Biochemist: The target is a DUF732 domain-containing protein from Lysobacter enzymogenes: MNARLRTSIPAFSVVALLASASTLAADSYTLTASHFDFTAQDAVARVSQELVEACERRGDAAGQVTVNQIARDPYVYFAEATIVCHRN

The starting nanobody, with both chains numbered sequentially: QVQLVESGGGSVQAGGSLRLSCAASGSLSSFSYLAWFRQAPGKGREGVAVIFGSPSYGDAVKGRFTISQDNAKNTLYLQMNSLKPEDTAMYYCAALSRYYLGGRVYISEENRYWGQGTQVTVSS

Predicted structure:
């Protein structure tokens, strides 16, 4: 799977992202990830699975997955998606 | 400008193993994805493996091939196990730099780099 997780904040150190998240303690939050695969269907499926697992690894419930973008060159598909995680 | 050079190809009997290397002239960590493709004579170029964080594999090679990278050596690898005659092809290393504009990813051929290829031949 060719996904990278990021929070709603641009890619900086995990420590900085965690500190920012703590200032807006809400019942839910979002995670964004992307994946490359050889078909659009597989790219979307893989990034969606990674996002669900990321909520669950944090002990939180996985909510809605929204596909933000699909992009293609002749050989590889990129998919980016966002999930809502619900704090337990 | 980035140059990619494959090595490690050769002839091997079915069931054997080979490890391909792709040396890069720049830092591998700066690319959006790194991949291996292959092309048999008279066939289209086929995706073998792609990595961006986690790897993905083409159906024909799942469970037999492993893509990996060593950023300290600026080298991408393809470990090929349980080789079959149908794996015979020219293997190409590829890298792509994407960019963001207005929160969207843009992918174009000007940002994709190819190696020259290394031949793999698998005989019975």
């Amino acid at each position: 799977m060719n996904a990278r997780l990021r929070t709603s904040i641009p890619a900086f150190s995990v420590v900085a992202l965690l500190a920012s998240a703590s200032t807006l303690a809400a019942d839910s939050y979002t995670l964004t990830a992307s994946h490359f695969d050889f078909t659009a269907q597989d790219a979307v499926a893989r990034v969606s699975q990674e996002l669900v697992e990321a909520c669950e690894r944090r002990g939180d419930a996985a909510g809605q997955v929204t596909v933000n973008q699909i992009a293609r060159d002749p050989y590889v598909y990129f998919a980016e998606a966002t999930i809502v995680c619900h704090r337990n | 400008q980035v140059q990619l050079v494959e090595s490690g190809g050769g002839s091997v009997q079915a069931g054997g193993s080979l490890r391909l290397s792709c040396a890069a002239s720049g830092s591998l960590s700066s690319f959006s994805y790194l991949a291996w493709f292959r092309q048999a004579p008279g066939k289209g170029r086929e995706g073998v493996a792609v990595i961006f964080g986690s790897p993905s594999y083409g159906d024909a090679v799942k469970g037999r091939f492993t893509i990996s990278q060593d950023n300290a050596k600026n080298t991408l690898y393809l470990q090929m196990n349980s080789l079959k005659p149908e794996d015979t092809a020219m293997y190409y290393c590829a890298a792509l730099s994407r960019y963001y504009l207005g929160g969207r990813v843009y992918i174009s051929e000007e940002n994709r780099y190819w190696g020259q290829g290394t031949q793999v031949t698998v005989s019975s």

Structural biologist: Every structure here is computed rather than measured, as is every verdict on whether binding rises, falls or holds.

Biochemist: Does Y57E, in the binder's CDR2, improve complementarity with the target?

Structural biologist: No, predicted binding worsens. Y57 only grazes target F38, and the glutamate variant has no reliable pose. A charge may be unwelcome beside that ring, but so faint a contact explains little. The starting design remains the template.

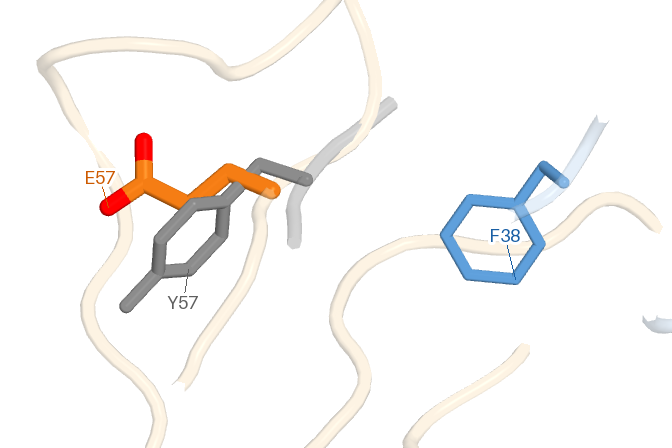
Y57E near target F38, with the variant overlaid on the earlier pose, the old side chain gray, the new one orange and target residues blue. Each close-up shows one of several predicted models, with close polar atoms joined by dashes; the description keeps to bonds found in a majority of the models.

Biochemist: Is binding preserved with R98M/I107F, both in CDR3?

Structural biologist: Preserved and improved, the prediction says. R98 only brushes the target, whereas M98 packs against its I9, F36 and F78 and forms a backbone hydrogen bond with I9. F107 keeps the isoleucine's contacts with target F36, A71 and D73, trading F78 for R72. Methionine plausibly suits this greasy patch better than a charge, though the two mutations can't be separated. This becomes the template.

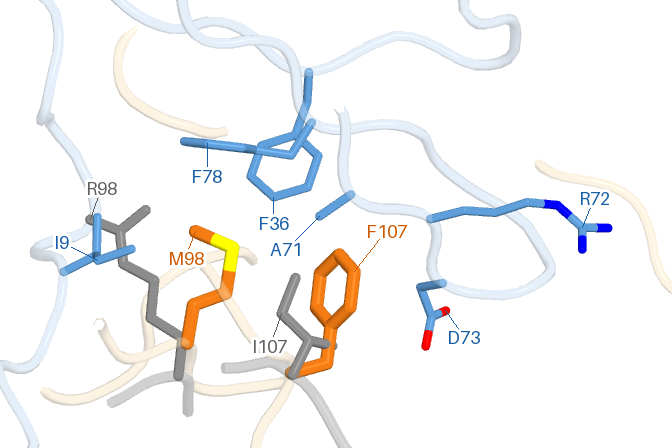
R98M/I107F among target I9, F36, A71, R72, D73 and F78, with the old binder overlaid on the new pose.

Biochemist: Does R104S, in CDR3, leave binding intact?

Structural biologist: Yes, it's predicted to be essentially untouched. Arginine and serine both just skim target Q69, so the long charged side chain seems to add little. The template keeps R104.

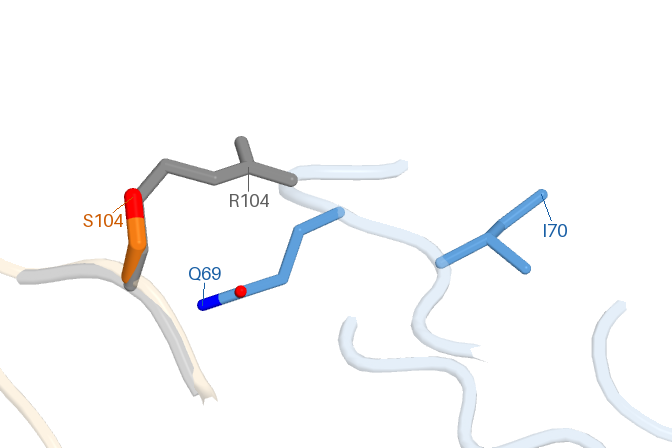
R104S beside target Q69 and I70.

Biochemist: Were the binder to carry L101I in CDR3, how would it fare?

Structural biologist: Likely on par with the template. Leucine rests against target R4, while isoleucine only brushes R4 and L5. That contact appears dispensable, and the mutation isn't kept.

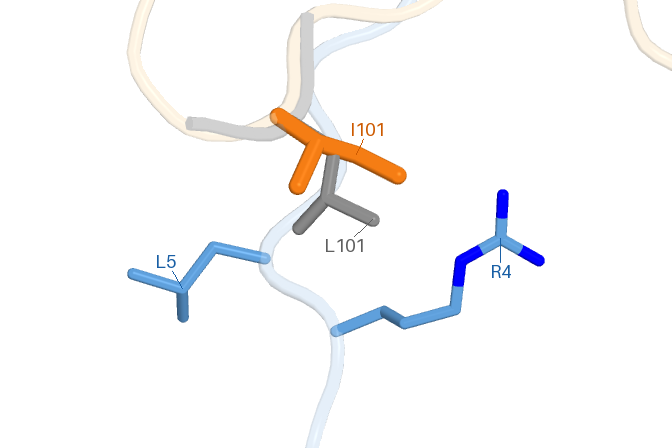
L101I beside target R4 and L5.

Biochemist: Assume Y100T/R112V were introduced in CDR3. Is binding predicted to drop?

Structural biologist: Yes, steeply, and no dependable pose emerges. In the template, Y100 packs against target I9, hydrogen-bonds to E80 and pairs backbones with T7, while R112 forms a salt bridge with target D73. Threonine lacks the tyrosine's reach and valine has no charge, so either could be responsible. Both are discarded.

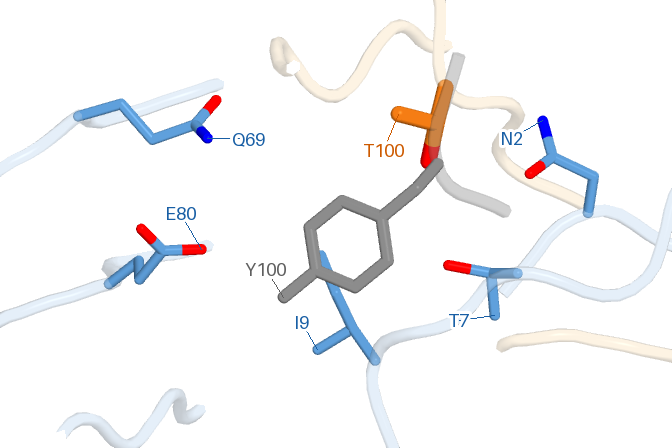
Y100T with target N2, T7, I9, Q69 and E80.

Biochemist: Classify the effect of S56A, in CDR2: is binding increased, decreased or unchanged?

Structural biologist: Unchanged, as modelled. Alanine gives up the serine's hydrogen bond to the backbone of target F36 but still leans on D37. An exposed hydrogen bond often gains little over bonding to water, which may apply here. S56 stays.

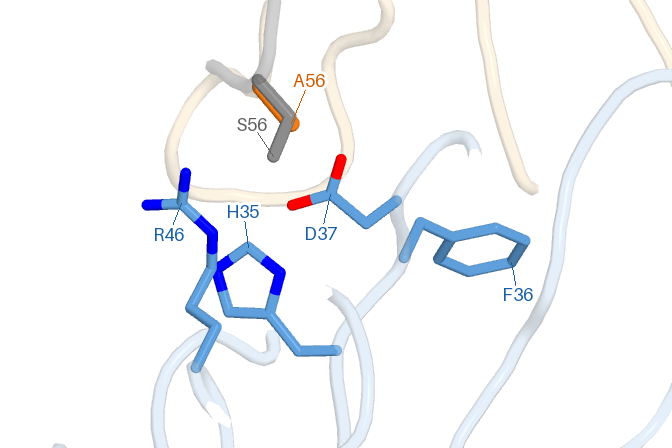
S56A with target H35, F36, D37 and R46.

Biochemist: Does L96Q, in CDR3, make a better match with the target?

Structural biologist: Yes, predicted binding improves. Leucine merely sits against target D73, whereas glutamine hydrogen-bonds to it, and a carboxylate presumably prefers a donor to a hydrocarbon neighbour. Binder Y33 also gains packing against D73, and binder E109 no longer lies near that like charge. L96Q joins the template.

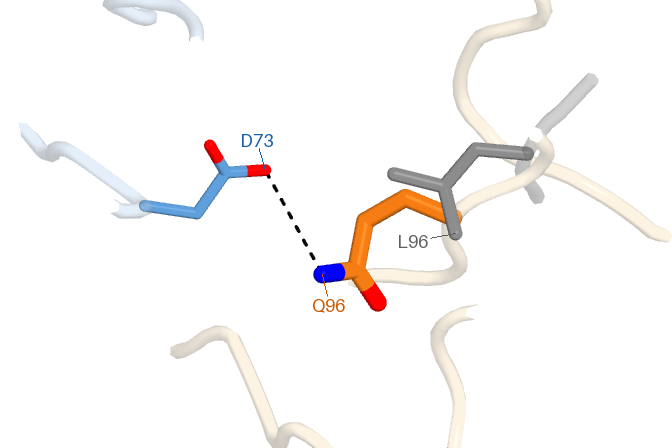
L96Q beside target D73.

Biochemist: Is binding preserved in the G53M variant, in CDR2?

Structural biologist: No, it's predicted to be reduced. The glycine lightly touches target A11 and F12. Methionine finds no stable contact, the pose shifts, and binder R112 stops packing against target D73. Perhaps the loop needs glycine's small size or flexibility. G53 stays.

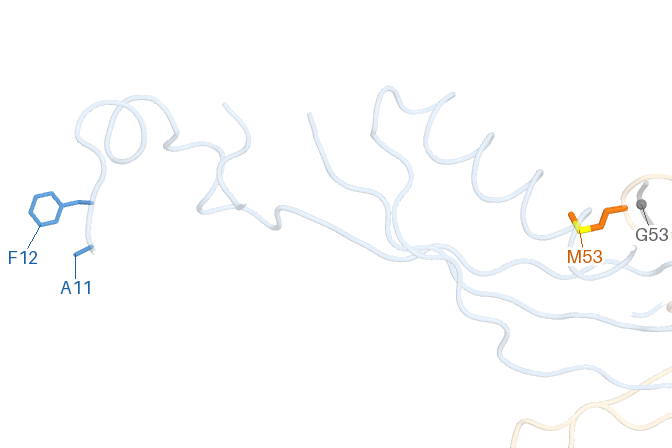
G53M near target A11 and F12.

Biochemist: Does V105S, in CDR3, leave binding intact?

Structural biologist: Yes, the prediction hardly moves. Serine loses the valine's packing against target Q69 and A71, but retains the F78 contact and the backbone hydrogen bond to Q69, which needs no particular side chain. The template keeps valine.

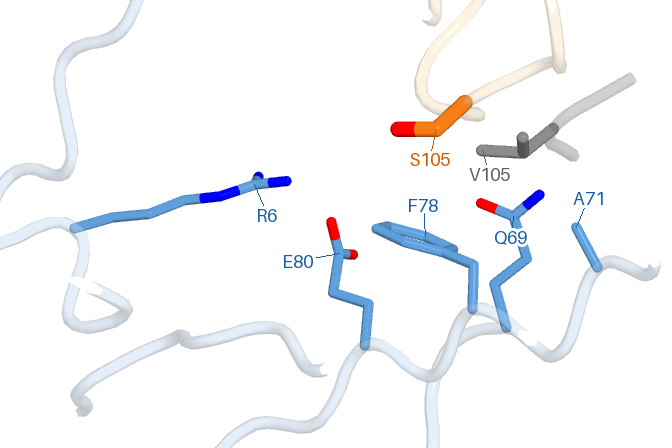
V105S with target R6, Q69, A71, F78 and E80.

Biochemist: With F52G in CDR2, how would the binder compare with the template?

Structural biologist: Likely better. Phenylalanine packs against target I9 and F36, while glycine scarcely reaches F36, so the contacts don't explain the gain. The ring may crowd the site or constrain the loop. F52G is carried forward.

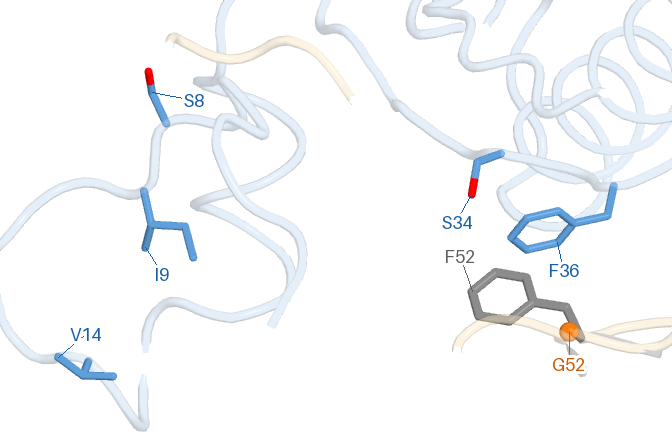
F52G with target S8, I9, V14, S34 and F36.

Biochemist: Suppose S30G goes into CDR1. Is binding expected to fall?

Structural biologist: No, it's predicted to stay level. Neither residue makes a lasting contact with the target, and the template is unchanged.

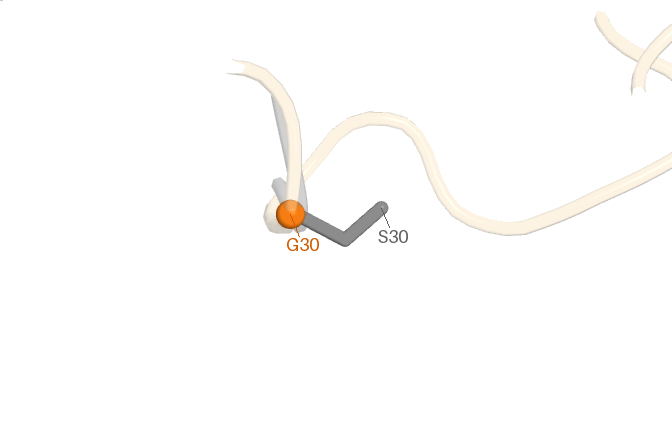
S30G, with no target residue close enough to be drawn.

Biochemist: How would you classify G52H/R104G, in CDR2 and CDR3?

Structural biologist: Predicted binding is decreased. Histidine adds packing against target A11 and F36. At binder position 104, arginine's faint contacts with target N68, Q69 and I70 shrink to Q69 alone. Since serine was tolerated at 104 and removing a ring from 52 helped, I suspect the histidine, although glycine could also loosen CDR3. Neither is kept.

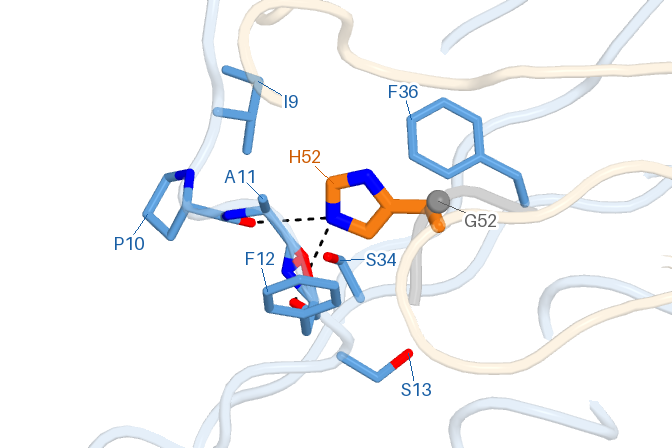
G52H with target I9, P10, A11, F12, S13, S34 and F36, the old binder overlaid on the new pose.

Biochemist: Does S32G/V50S, in CDR1 and CDR2, improve the fit?

Structural biologist: No, predicted binding worsens sharply. Binder position 32 only grazes target F36 either way. V50, however, packs against target F36, F38 and V76, and serine retains only F38. Losing that hydrophobic packing is the likelier cause, though it isn't tested alone. The template stands.

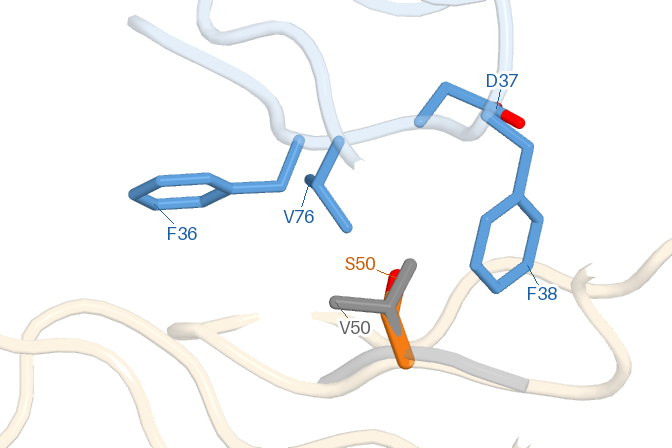
V50S with target F36, D37, F38 and V76.

Biochemist: Is binding preserved with F107L, in CDR3?

Structural biologist: Yes, essentially preserved in the prediction. Leucine loses the ring's contacts with target F36 and F78 but still covers A71, R72 and D73. A sizeable hydrophobic side chain seems sufficient, aromatic or not. F107 stays.

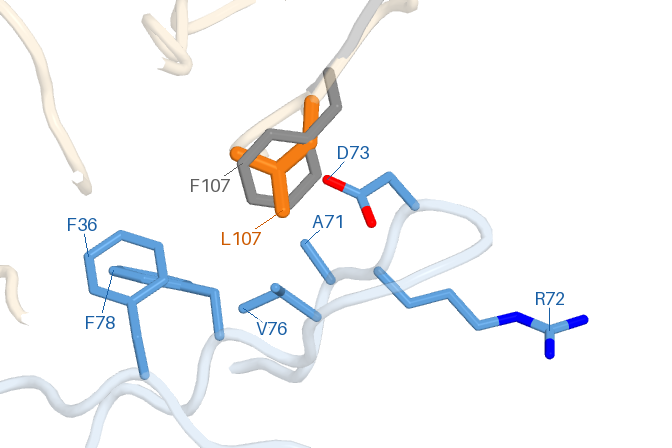
F107L with target F36, A71, R72, D73, V76 and F78.

Biochemist: Does V105W/R112L, in CDR3, leave binding intact?

Structural biologist: Yes, and it's predicted to improve it. Tryptophan keeps the target F78 contact and the backbone bond to Q69, gives up packing against Q69 and A71, and gains I9 plus a hydrogen bond to E80. An indole offers both a broad nonpolar face and a donor, which may suit that mixed surface. L112 exchanges the salt bridge with target D73 for packing against Y75, while binder Q96 bonds to D73. Neither mutation can take sole credit, but the salt bridge looks dispensable here, casting suspicion on Y100T in the earlier pair. Both enter the template.

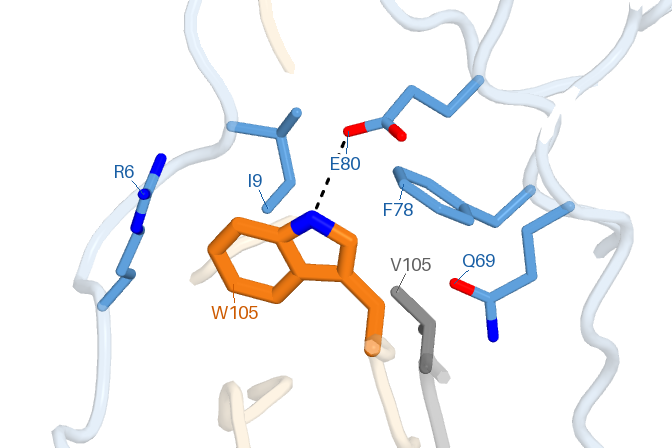
V105W with target R6, I9, Q69, F78 and E80, the old binder overlaid on the new pose.

Biochemist: Were the binder to carry M98W/F107H in CDR3, how would it fare?

Structural biologist: Likely worse than the template. W98 keeps target F36 and F78 but swaps I9 for A71 and R72. H107 hydrogen-bonds to the backbone of target R72, yet loses F36, A71 and F78, and the pose shifts. Excess bulk at 98, polarity at 107, or both could be the cause. This candidate is set aside.

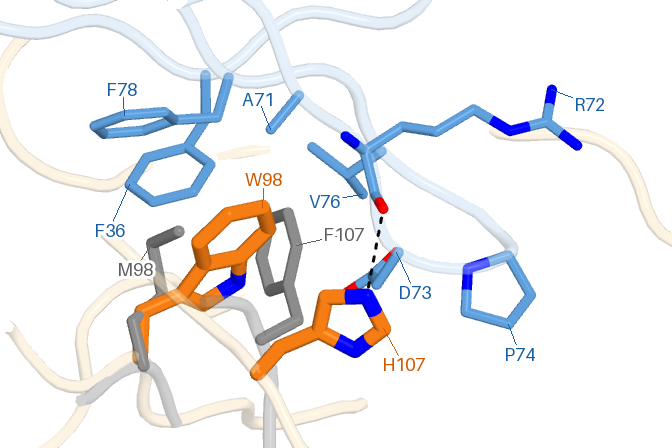
M98W/F107H with target F36, A71, R72, D73, P74, V76 and F78.

Biochemist: Assume Y33I/L101I, in CDR1 and CDR3. Is binding predicted to drop?

Structural biologist: Yes, by a lot. I33 still packs against target F36 and V76 but loses the tyrosine's packing and hydrogen bond with D73. Binder position 101 has no stable contact either way, and L101I alone was neutral on an earlier template, so Y33I is the probable cause. Neither is adopted.

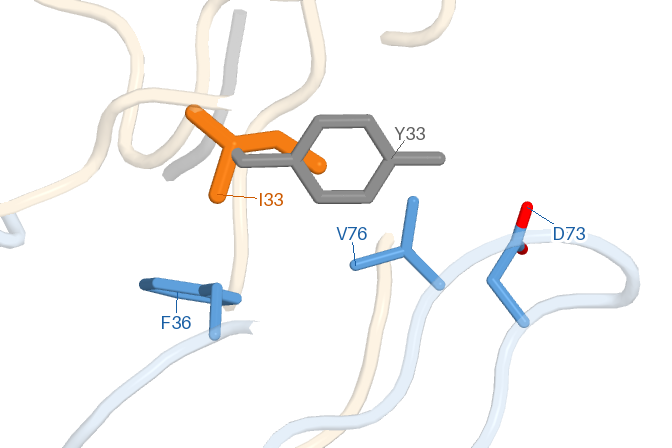
Y33I with target F36, D73 and V76.

Biochemist: Which design comes out best overall?

Structural biologist: The one carrying F52G/L96Q/R98M/V105W/I107F/R112L, predicted to bind far better than the start, with a confidently modelled interface: QVQLVESGGGSVQAGGSLRLSCAASGSLSSFSYLAWFRQAPGKGREGVAVIGGSPSYGDAVKGRFTISQDNAKNTLYLQMNSLKPEDTAMYYCAAQSMYYLGGRWYFSEENLYWGQGTQVTVSS

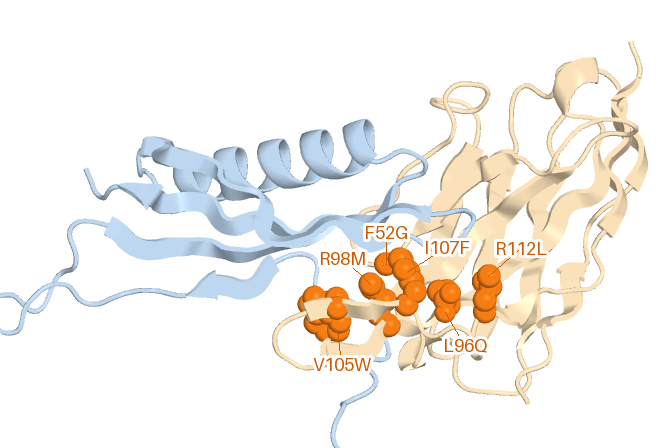
The final complex, with the target pale blue, the binder pale orange and side chains that differ from the start as orange spheres.

Biochemist: So what does this target want from a binder?

Structural biologist: The predictions favor nonpolar cover for target F36, F38, V76, F78 and I9. On the binder, that means valine at 50, methionine at 98, phenylalanine or leucine at 107, and tryptophan at 105, which also bonds to target E80. Target Y75 is covered by L112 and the framework's F37, R45 and W114. The support for M98, W105 and L112 comes only from paired mutations.

They also favor neutral hydrogen-bond donors for target D73, namely binder Y33 and Q96, and glycine at binder positions 52 and 53. Binder positions 30, 56, 101 and 104 tolerate the single changes tried.

Avoid glutamate at 57, methionine at 53 and probably rings at 52. Be wary of shrinking Y33, V50 or Y100, or of combining tryptophan at 98 with histidine at 107. An extra contact doesn't guarantee stronger predicted binding, and matching the chemistry of the target residue opposite seems to count for more.